The target was a FeoA family protein from Campylobacterales.

Target sequence: MTLDEIIPYKPAIIKEITASGILLQKLFDMGFIEGTSIKLIRHSPLKDPIEVELLSYHITLRVNEAKAVKVSYE

Starting antibody Fv, with heavy (HC) and light (LC) chains each numbered sequentially: VH: EVQLVQSGAEVKKPGESLKISCKGSGYTFSYYPVGWVRQMPGKGLEWMGMISPLNSKAYYSEKFKVQVTISADKSISTAYLQWSSLKASDTAMYYCARKELTPDSVSYYWGQGTLVTVSS VL: DIVMTQTPLSLSVTPGQPASISCRSSQSLVSEYVKALLHWYLQKPGQSPQLLIYEISNRASGVPDRFSGSGSGTDFTLKISRVEAEDVGVYYCMQEFPMTRTFGQGTKVEIK

Structure prediction before any mutation:
């Protein structure tokens, strides 16, 4: 499943990043690395963007960017 | 009520090993990373690293990366900070902490601290 | 690691007077993906640190409105509009992006 689809506040584990180019590098530099735990915190009132928690800090992503982050519950 | 309870003060000699603990209660332990902070006597706060108990993945600041081991046992809701060989310079207060940020509020929880004294 | 530099390191204030503490980072903390991850903590004598301000300017729960934070890029400020006796202690800025966290050296605030 992708990051935008997870249950709020239930942590998942990052399995793969399917982005390329500049987005891939930015996600990687922010800590979007296989094995990292991540939580969905909220959607904006318009459902886009979303706020996620990674390494105890918050990141704002567009939904289409979040779809590039594959996760699973472990 | 969310609480982090740390193990008691330690008095050690250089070269000895040590493992101190931070037990979380009042929440789902595996959902929240636990951080470790050092404060040397009369000095400021230093971030050491953190652990995600969900998969036991630890993240270290560069200064502490080879000096300590951070671990967790989610079955007993406990995070650990460990030295294989203590030095006098490891004398400090050590805090565990976790942050929780929800749409409505920010909560921040600190353990009471564990004083570690390393002297000949 | 990012270096956080606080000024002043010590501050002696007459009760009821304002105080201002500066924090400067060695590189920009602003990103299109991440709220600026600059926080302020107070450690009162004999206590664990407590969060005052998160993400530059948001007061944590229960923090009086005499505390305010501002700044952008590499320069950040904590202000206390009227210092009270209960405000004594050491104030720290902290950054937490991207993979590391760093505290400033601390600013000791005392009542004169």
């Amino acid at each position: 499943m992708t990051l935008d689809e997870i249950i709020p506040y239930k942590p998942a584990i990052i399995k793969e990043i399917t982005a390329s180019g500049i987005l891939l590098q930015k996600l990687f530099d922010m800590g979007f690395i296989e094995g990292t735990s991540i939580k969905l915190i909220r959607h904006s009132p318009l459902k886009d963007p979303i706020e996620v928690e990674l390494l105890s800090y918050h990141i704002t992503l567009r939904v289409n960017e979040a779809k590039a982050v594959k996760v699973s519950y472990e | 009520e969310v609480q982090l309870v740390q193990s008691g003060a330690e008095v050690k000699k250089p070269g000895e090993s040590l493992k101190i603990s931070c037990k979380g209660s009042g929440y789902t332990f595996s959902y929240y990373p636990v951080g470790w902070v050092r404060q040397m006597p009369g000095k400021g706060l230093e971030w050491m690293g953190m652990i995600s108990p969900l998969n036991s993945k630890a993240y270290y600041s560069e200064k502490f990366k080879v000096q300590v081991t951070i671990s967790a046992d989610k079955s007993i809701s406990t995070a650990y900070l460990q030295w294989s060989s203590l030095k006098a310079s490891d004398t400090a207060m050590y805090y565990c902490a976790r942050k929780e940020l929800t749409p409505d509020s920010v909560s921040y929880y600190w353990g009471q601290g564990t004083l570690v004294t390393v002297s000949s | 690691d990012i270096v956080m530099t606080q000024t002043p390191l010590s501050l002696s204030v007459t009760p009821g007077q304002p105080a201002s503490i500066s924090c400067r980072s060695s590189q920009s903390l602003v990103s299109e993906y991440v709220k600026a991850l600059l926080h302020w903590y107070l450690q009162k004598p004999g206590q664990s640190p407590q969060l005052l301000i998160y993400e530059i300017s948001n007061r944590a729960s229960g923090v009086p409105d005499r505390f305010s934070g501002s700044g952008s890029g590499t320069d950040f400020t904590l202000k206390i509009s009227r210092v009270e006796a209960e405000d004594v202690g050491v104030y720290y800025c902290m950054q937490e992006f991207p993979m590391t966290r760093t505290f400033g050296q601390g600013t000791k605030v005392e009542i004169k």

All structures and binding effects were computed rather than measured, so experiments might show otherwise.

## Variant 1: HC p.Leu54Gly

HC Leu54, in CDR-H2, rested against target Pro11 and Ile13. With the swap to glycine, predicted affinity increased relative to the starting design, and this variant became the baseline.

Gly54 only grazed target Gly35, but the binder shifted. HC Tyr31 took up target Ile13 and moved its backbone hydrogen bond from target Lys39 to Ser37, while HC Pro33 met target Leu55. Removing the side chain probably let the binder settle more favorably.

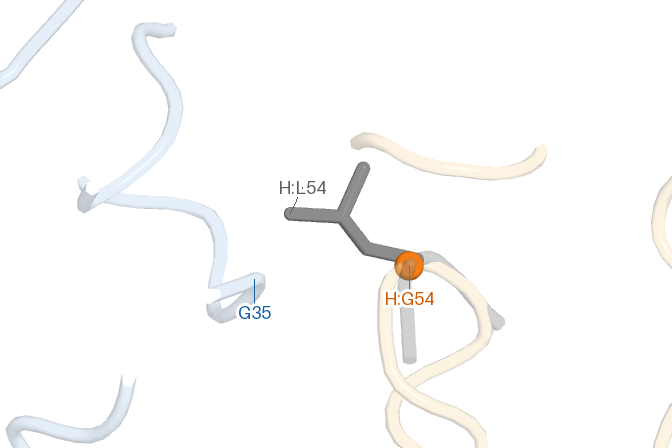
HC p.Leu54Gly near target Gly35, with the old binder laid onto the new pose, the old residue gray, the new orange and the target blue. In every panel, a dashed line is a polar contact in that particular model; the text follows the consensus of the predictions, so the two can differ.

## Variant 2: HC p.Tyr59Ile

HC Tyr59, in CDR-H2, lay against target Leu55. Computationally, the binder carrying isoleucine bound unfavorably compared with the baseline, and the swap was dropped.

Ile59 still reached Leu55, but LC Met99 lost contact with target Met30. The aromatic ring may have supported the surrounding packing better than a branched side chain.

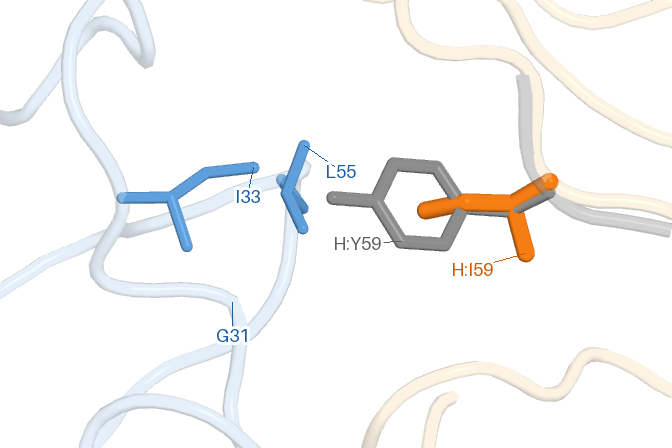
HC p.Tyr59Ile with target Gly31, Ile33 and Leu55.

## Variant 3: HC p.Lys99Gln

HC Lys99, in CDR-H3, formed a salt bridge with target Glu53 and touched target Ser56, hydrogen-bonding to its backbone. The binder bearing glutamine was predicted to stick to the target worse than the baseline, so lysine stayed.

Gln99 preserved the Ser56 contacts but not the salt bridge. New hydrogen bonds nearby apparently could not make up for the missing positive charge.

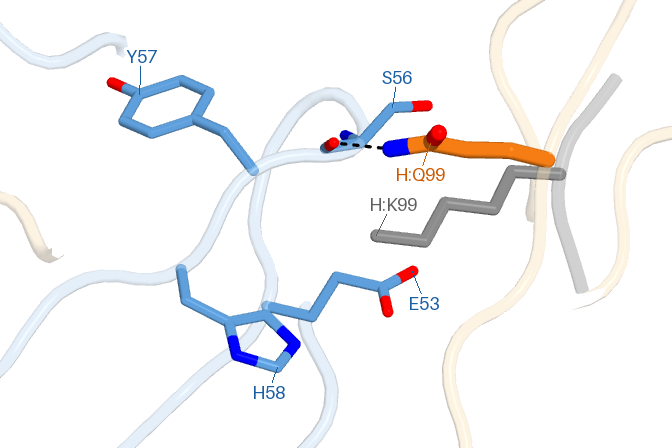
HC p.Lys99Gln with target Glu53, Ser56, Tyr57 and His58.

## Variant 4: HC p.Ser52Glu

HC Ser52, in CDR-H2, lightly brushed target Gly35, Thr36 and Leu55. Following the swap to glutamate, the modelled complex was far less stable, and the baseline stood.

Glu52 pressed against target Thr36 and hydrogen-bonded to the backbone of target Ser37. These gains were probably outweighed by the cost of fitting a larger, charged side chain into a tight space.

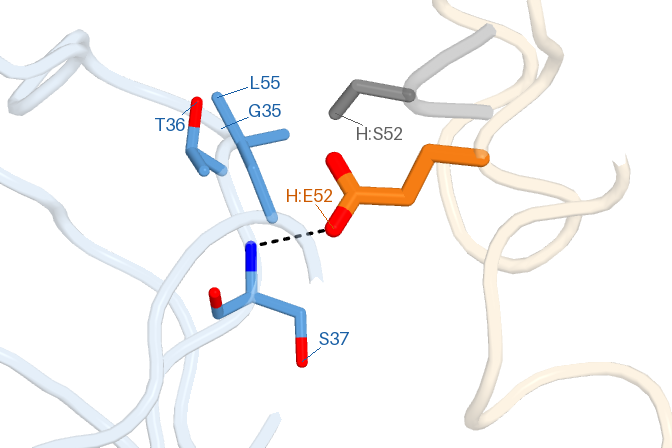
HC p.Ser52Glu with target Gly35, Thr36, Ser37 and Leu55.

## Variant 5: HC p.Leu101Thr

HC Leu101, in CDR-H3, contacted target Tyr9, Ile41 and Glu53, and its backbone hydrogen-bonded to target Lys39. The swap to threonine tightened the binder's predicted grip and joined the baseline.

Thr101 kept the backbone bond and traded the packing for a hydrogen bond to target Glu53, while HC Glu100 gained a salt bridge with target Lys39. A small hydroxyl-bearing residue likely suited the neighboring carboxylate better than a bulky one.

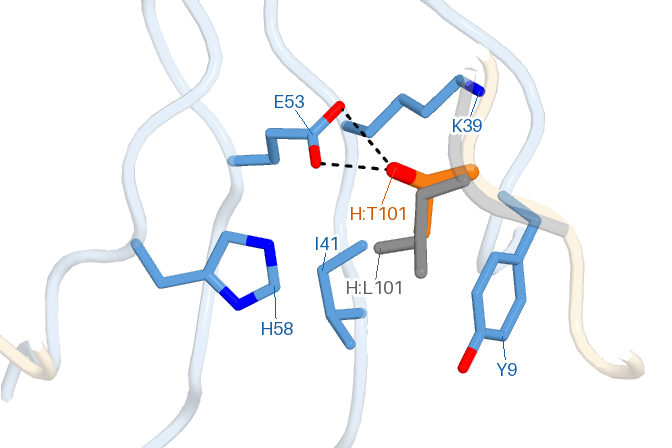
HC p.Leu101Thr with target Tyr9, Lys39, Ile41, Glu53 and His58.

## Variant 6: HC p.Asn55Arg

HC Asn55, in CDR-H2, sat against target Gly35 and hydrogen-bonded to the target's Glu34 backbone and Thr36. Owing to the arginine swap, the modelled complex weakened greatly, and asparagine was retained.

Arg55 kept the Glu34 bond and reached target Ile33, but lost the Gly35 and Thr36 contacts. The short amide seemed to match this stretch in a way the long arginine could not.

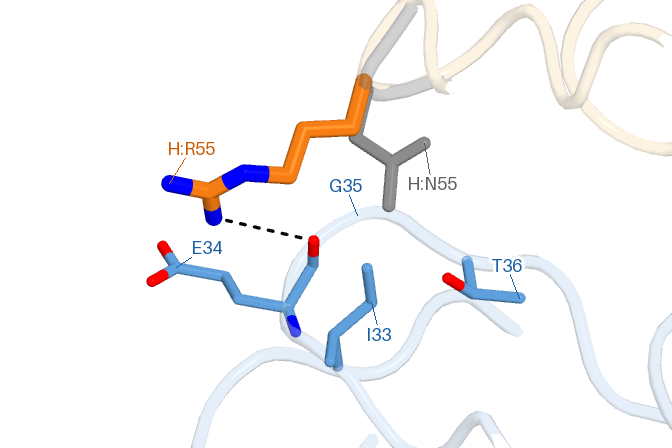
HC p.Asn55Arg with target Ile33, Glu34, Gly35 and Thr36.

## Variant 7: LC p.Arg101Lys

LC Arg101, in CDR-L3, hydrogen-bonded to the backbone of target Leu55. With lysine on the binder, predicted affinity roughly matched the baseline, which was left unchanged.

Lys101 only skimmed target Leu55 and Ser56, while HC Lys99 added packing against target Glu53. The lost bond was apparently either minor or compensated.

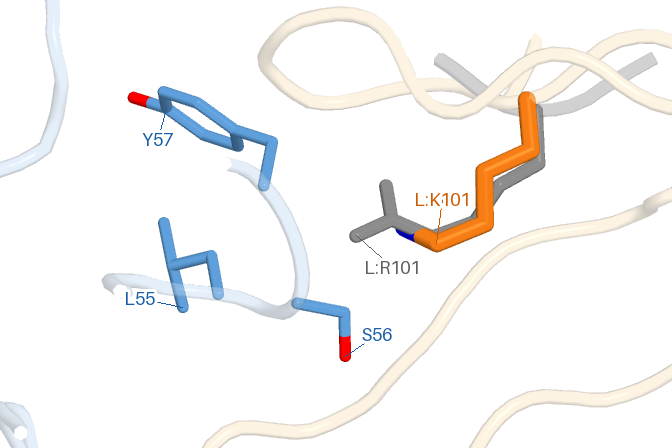
LC p.Arg101Lys with target Leu55, Ser56 and Tyr57.

## Variant 8: LC p.Val34Gln

LC Val34, in CDR-L1, made marginal contact with target His58. Computationally, the binder carrying glutamine bound comparably to the baseline, and the swap was not kept.

Gln34 merely brushed target Met30 and His58. Neither side chain engaged the target closely, which may explain why added polarity mattered little.

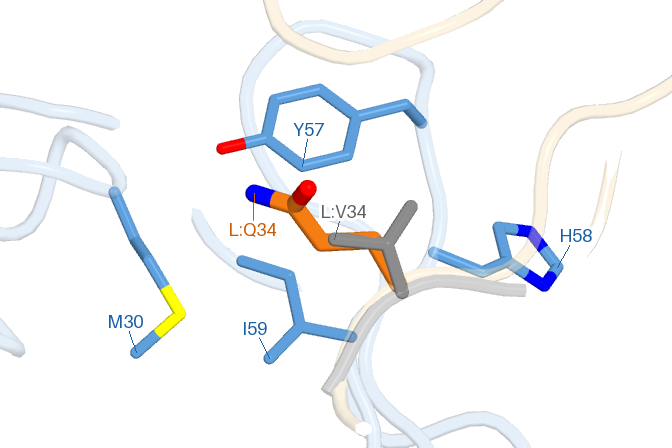
LC p.Val34Gln with target Met30, Tyr57, His58 and Ile59.

## Variant 9: HC p.Ser52Leu

HC Ser52, just within reach of target Gly35, Thr36 and Leu55, was next swapped for leucine. This binder was predicted to adhere far worse than the baseline and was set aside.

Leu52 lay against target Thr36 and Leu55, but HC Asn55 lost its bond to the target Glu34 backbone, and HC Glu100 its salt bridge with target Lys39. Since charged and nonpolar replacements both fared badly, size was the likely problem.

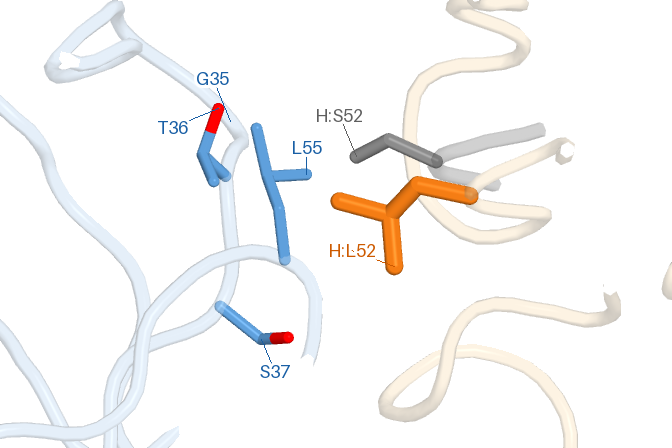
HC p.Ser52Leu with target Gly35, Thr36, Ser37 and Leu55.

## Variant 10: LC p.Pro98Gly

LC Pro98, in CDR-L3, leaned on target Tyr57. Following the swap to glycine, the complex was computed to be more stable, and the variant became the baseline.

Gly98 hardly reached Tyr57, but LC Val34 now rested against it, and LC Lys35 against target Glu51 and His58. Removing the rigid proline ring may have allowed CDR-L1 to fit more closely.

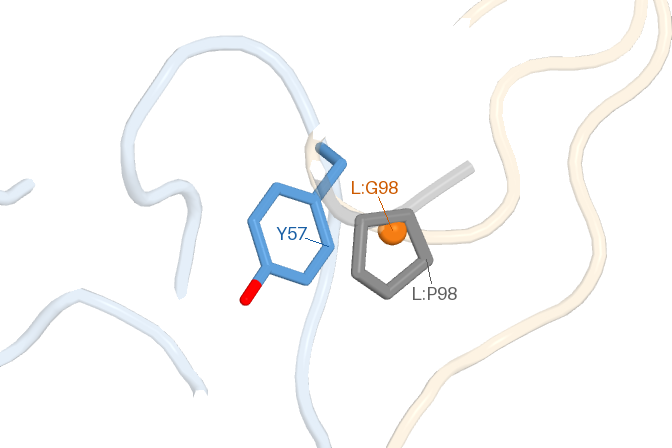
LC p.Pro98Gly with target Tyr57.

## Variant 11: HC p.Tyr31Met

HC Tyr31, in CDR-H1, covered target Pro11 and Ile13 and hydrogen-bonded to the target Tyr73 backbone, while its own backbone bonded to target Ser37. The swap to methionine left the predicted grip about as it was and was not adopted.

Met31 kept all of these contacts except the Tyr73 bond, suggesting that nonpolar coverage mattered more than the tyrosine hydroxyl.

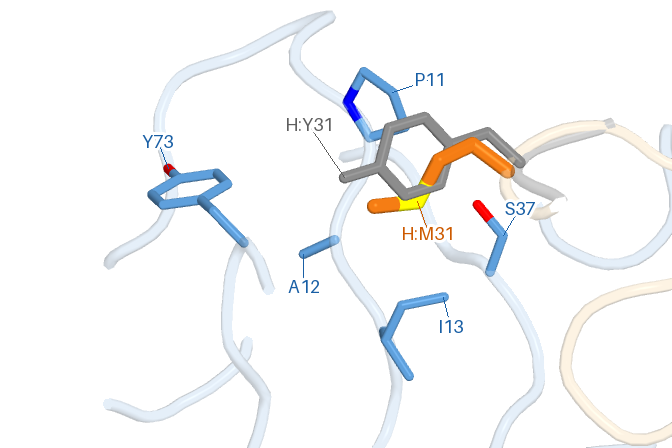
HC p.Tyr31Met with target Pro11, Ile13, Ser37 and Tyr73.

## Variant 12: LC p.Ile56Val

LC Ile56, in CDR-L2, had no persistent contact with the target. With valine, the modelled complex held together much as before, and the baseline stood.

Val56 likewise made no lasting contact, so this conservative shortening probably left the interface undisturbed.

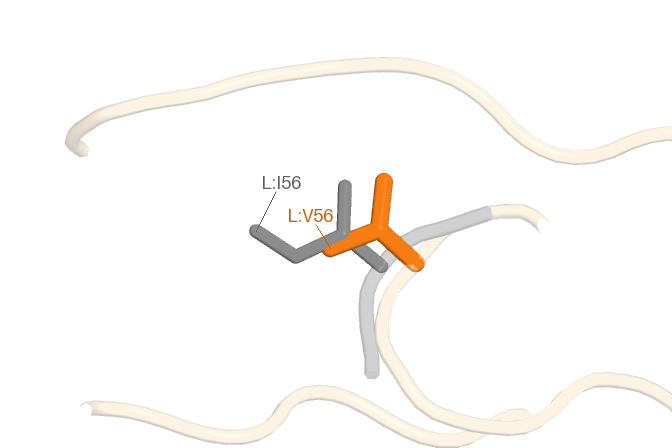
LC p.Ile56Val, with no target residue close enough to be drawn.

## Variant 13: LC p.Gly98Ser

LC Gly98 made only glancing contact with target Tyr57. With serine in its place, predicted affinity was about level with the baseline, and glycine stayed.

Ser98 touched Tyr57 just as lightly, and LC Arg101 gained contact with target Ser56. The earlier benefit therefore seemed to come from removing proline rather than from anything unique to glycine.

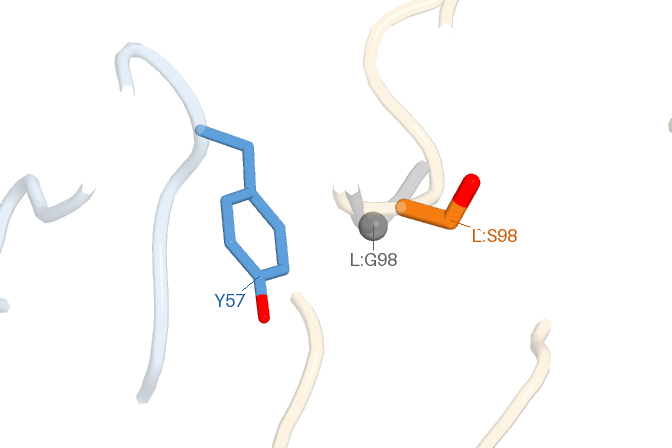
LC p.Gly98Ser with target Tyr57.

## Variant 14: LC p.Val34Lys

LC Val34 lay against target Tyr57 in this baseline. The binder carrying lysine was computed to bind comparably, and the swap was not carried forward.

Lys34 maintained the Tyr57 contact, plausibly through the hydrocarbon part of its side chain. Like glutamine before it, lysine pointed to a tolerant position.

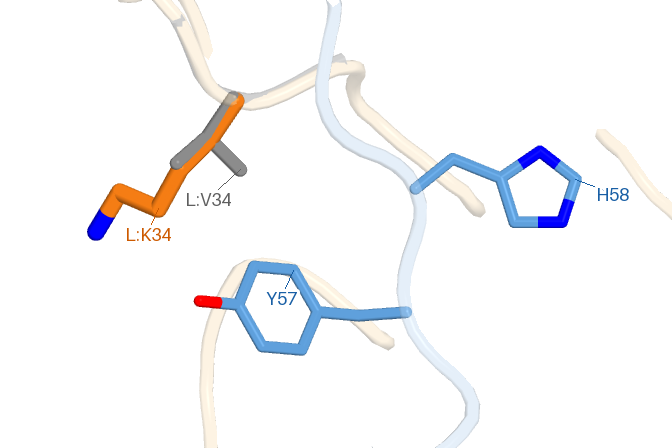
LC p.Val34Lys with target Tyr57 and His58.

## Variant 15: HC p.Thr101Tyr

HC Thr101 hydrogen-bonded to target Glu53 and, through its backbone, to target Lys39. The binder bearing tyrosine was predicted to stick far worse than the baseline, so threonine remained.

Tyr101 kept the backbone bond and contacted target Tyr9, Ile41 and His58, but lost the Glu53 bond. LC Glu55 gained a salt bridge with target Arg42 yet came close to the like-charged target Glu51. The lost bond, added bulk and repulsion probably outweighed the new contacts.

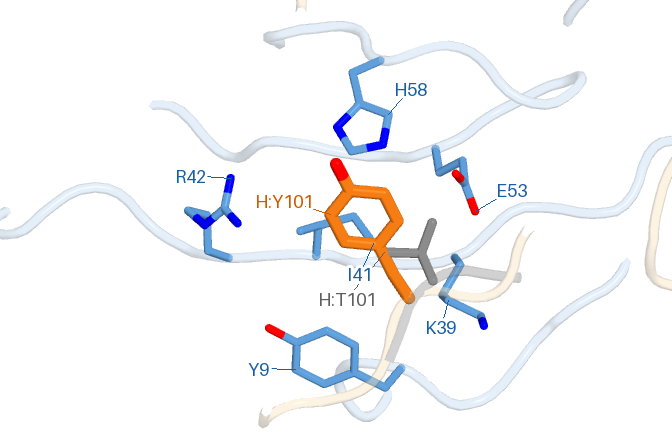
HC p.Thr101Tyr with target Tyr9, Lys39, Ile41, Arg42, Glu53 and His58.

## Final design and target preferences

The best design was variant 10, combining HC p.Leu54Gly, HC p.Leu101Thr and LC p.Pro98Gly. It was predicted to bind far better than the start, with a confidently modelled interface.

Final sequence: VH: EVQLVQSGAEVKKPGESLKISCKGSGYTFSYYPVGWVRQMPGKGLEWMGMISPGNSKAYYSEKFKVQVTISADKSISTAYLQWSSLKASDTAMYYCARKETTPDSVSYYWGQGTLVTVSS VL: DIVMTQTPLSLSVTPGQPASISCRSSQSLVSEYVKALLHWYLQKPGQSPQLLIYEISNRASGVPDRFSGSGSGTDFTLKISRVEAEDVGVYYCMQEFGMTRTFGQGTKVEIK

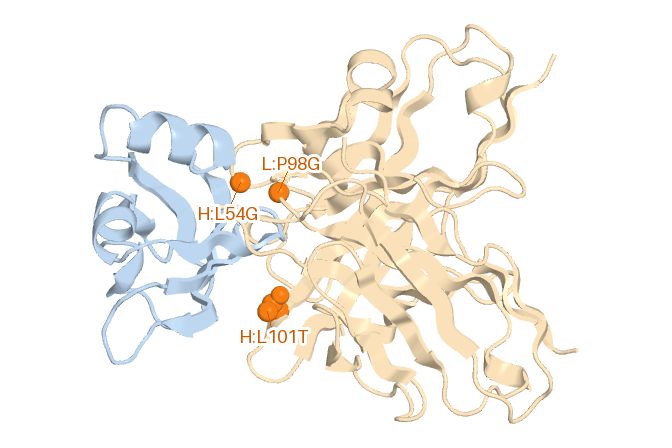
The final complex, with the target pale blue, the binder pale orange and the side chains that differ from the start as orange spheres.

The predictions favored well-matched polar partners: a positive charge at HC 99 and a small hydrogen-bond donor at HC 101 for target Glu53, and a short amide at HC 55 for target Glu34 to Thr36. They preferred tyrosine to isoleucine at HC 59, against target Leu55, and accepted tyrosine or methionine at HC 31, over target Pro11 and Ile13.

Other interface residues were never varied. HC Pro33, HC Met50 and LC Met99 also contacted target Leu55. LC Tyr33 and Lys35 paired backbones with target Thr60 and His58, and their side chains bonded to target Glu65 and Glu51, respectively.

The predictions also favored leaving room, with serine at HC 52, glycine at HC 54, and glycine or serine at LC 98. LC 34, 56 and 101 tolerated the swaps tried. The features to avoid, by these predictions, were proline at LC 98, loss of the charge at HC 99, and bulky side chains at HC 52, 54, 55 or 101, even where they added contacts.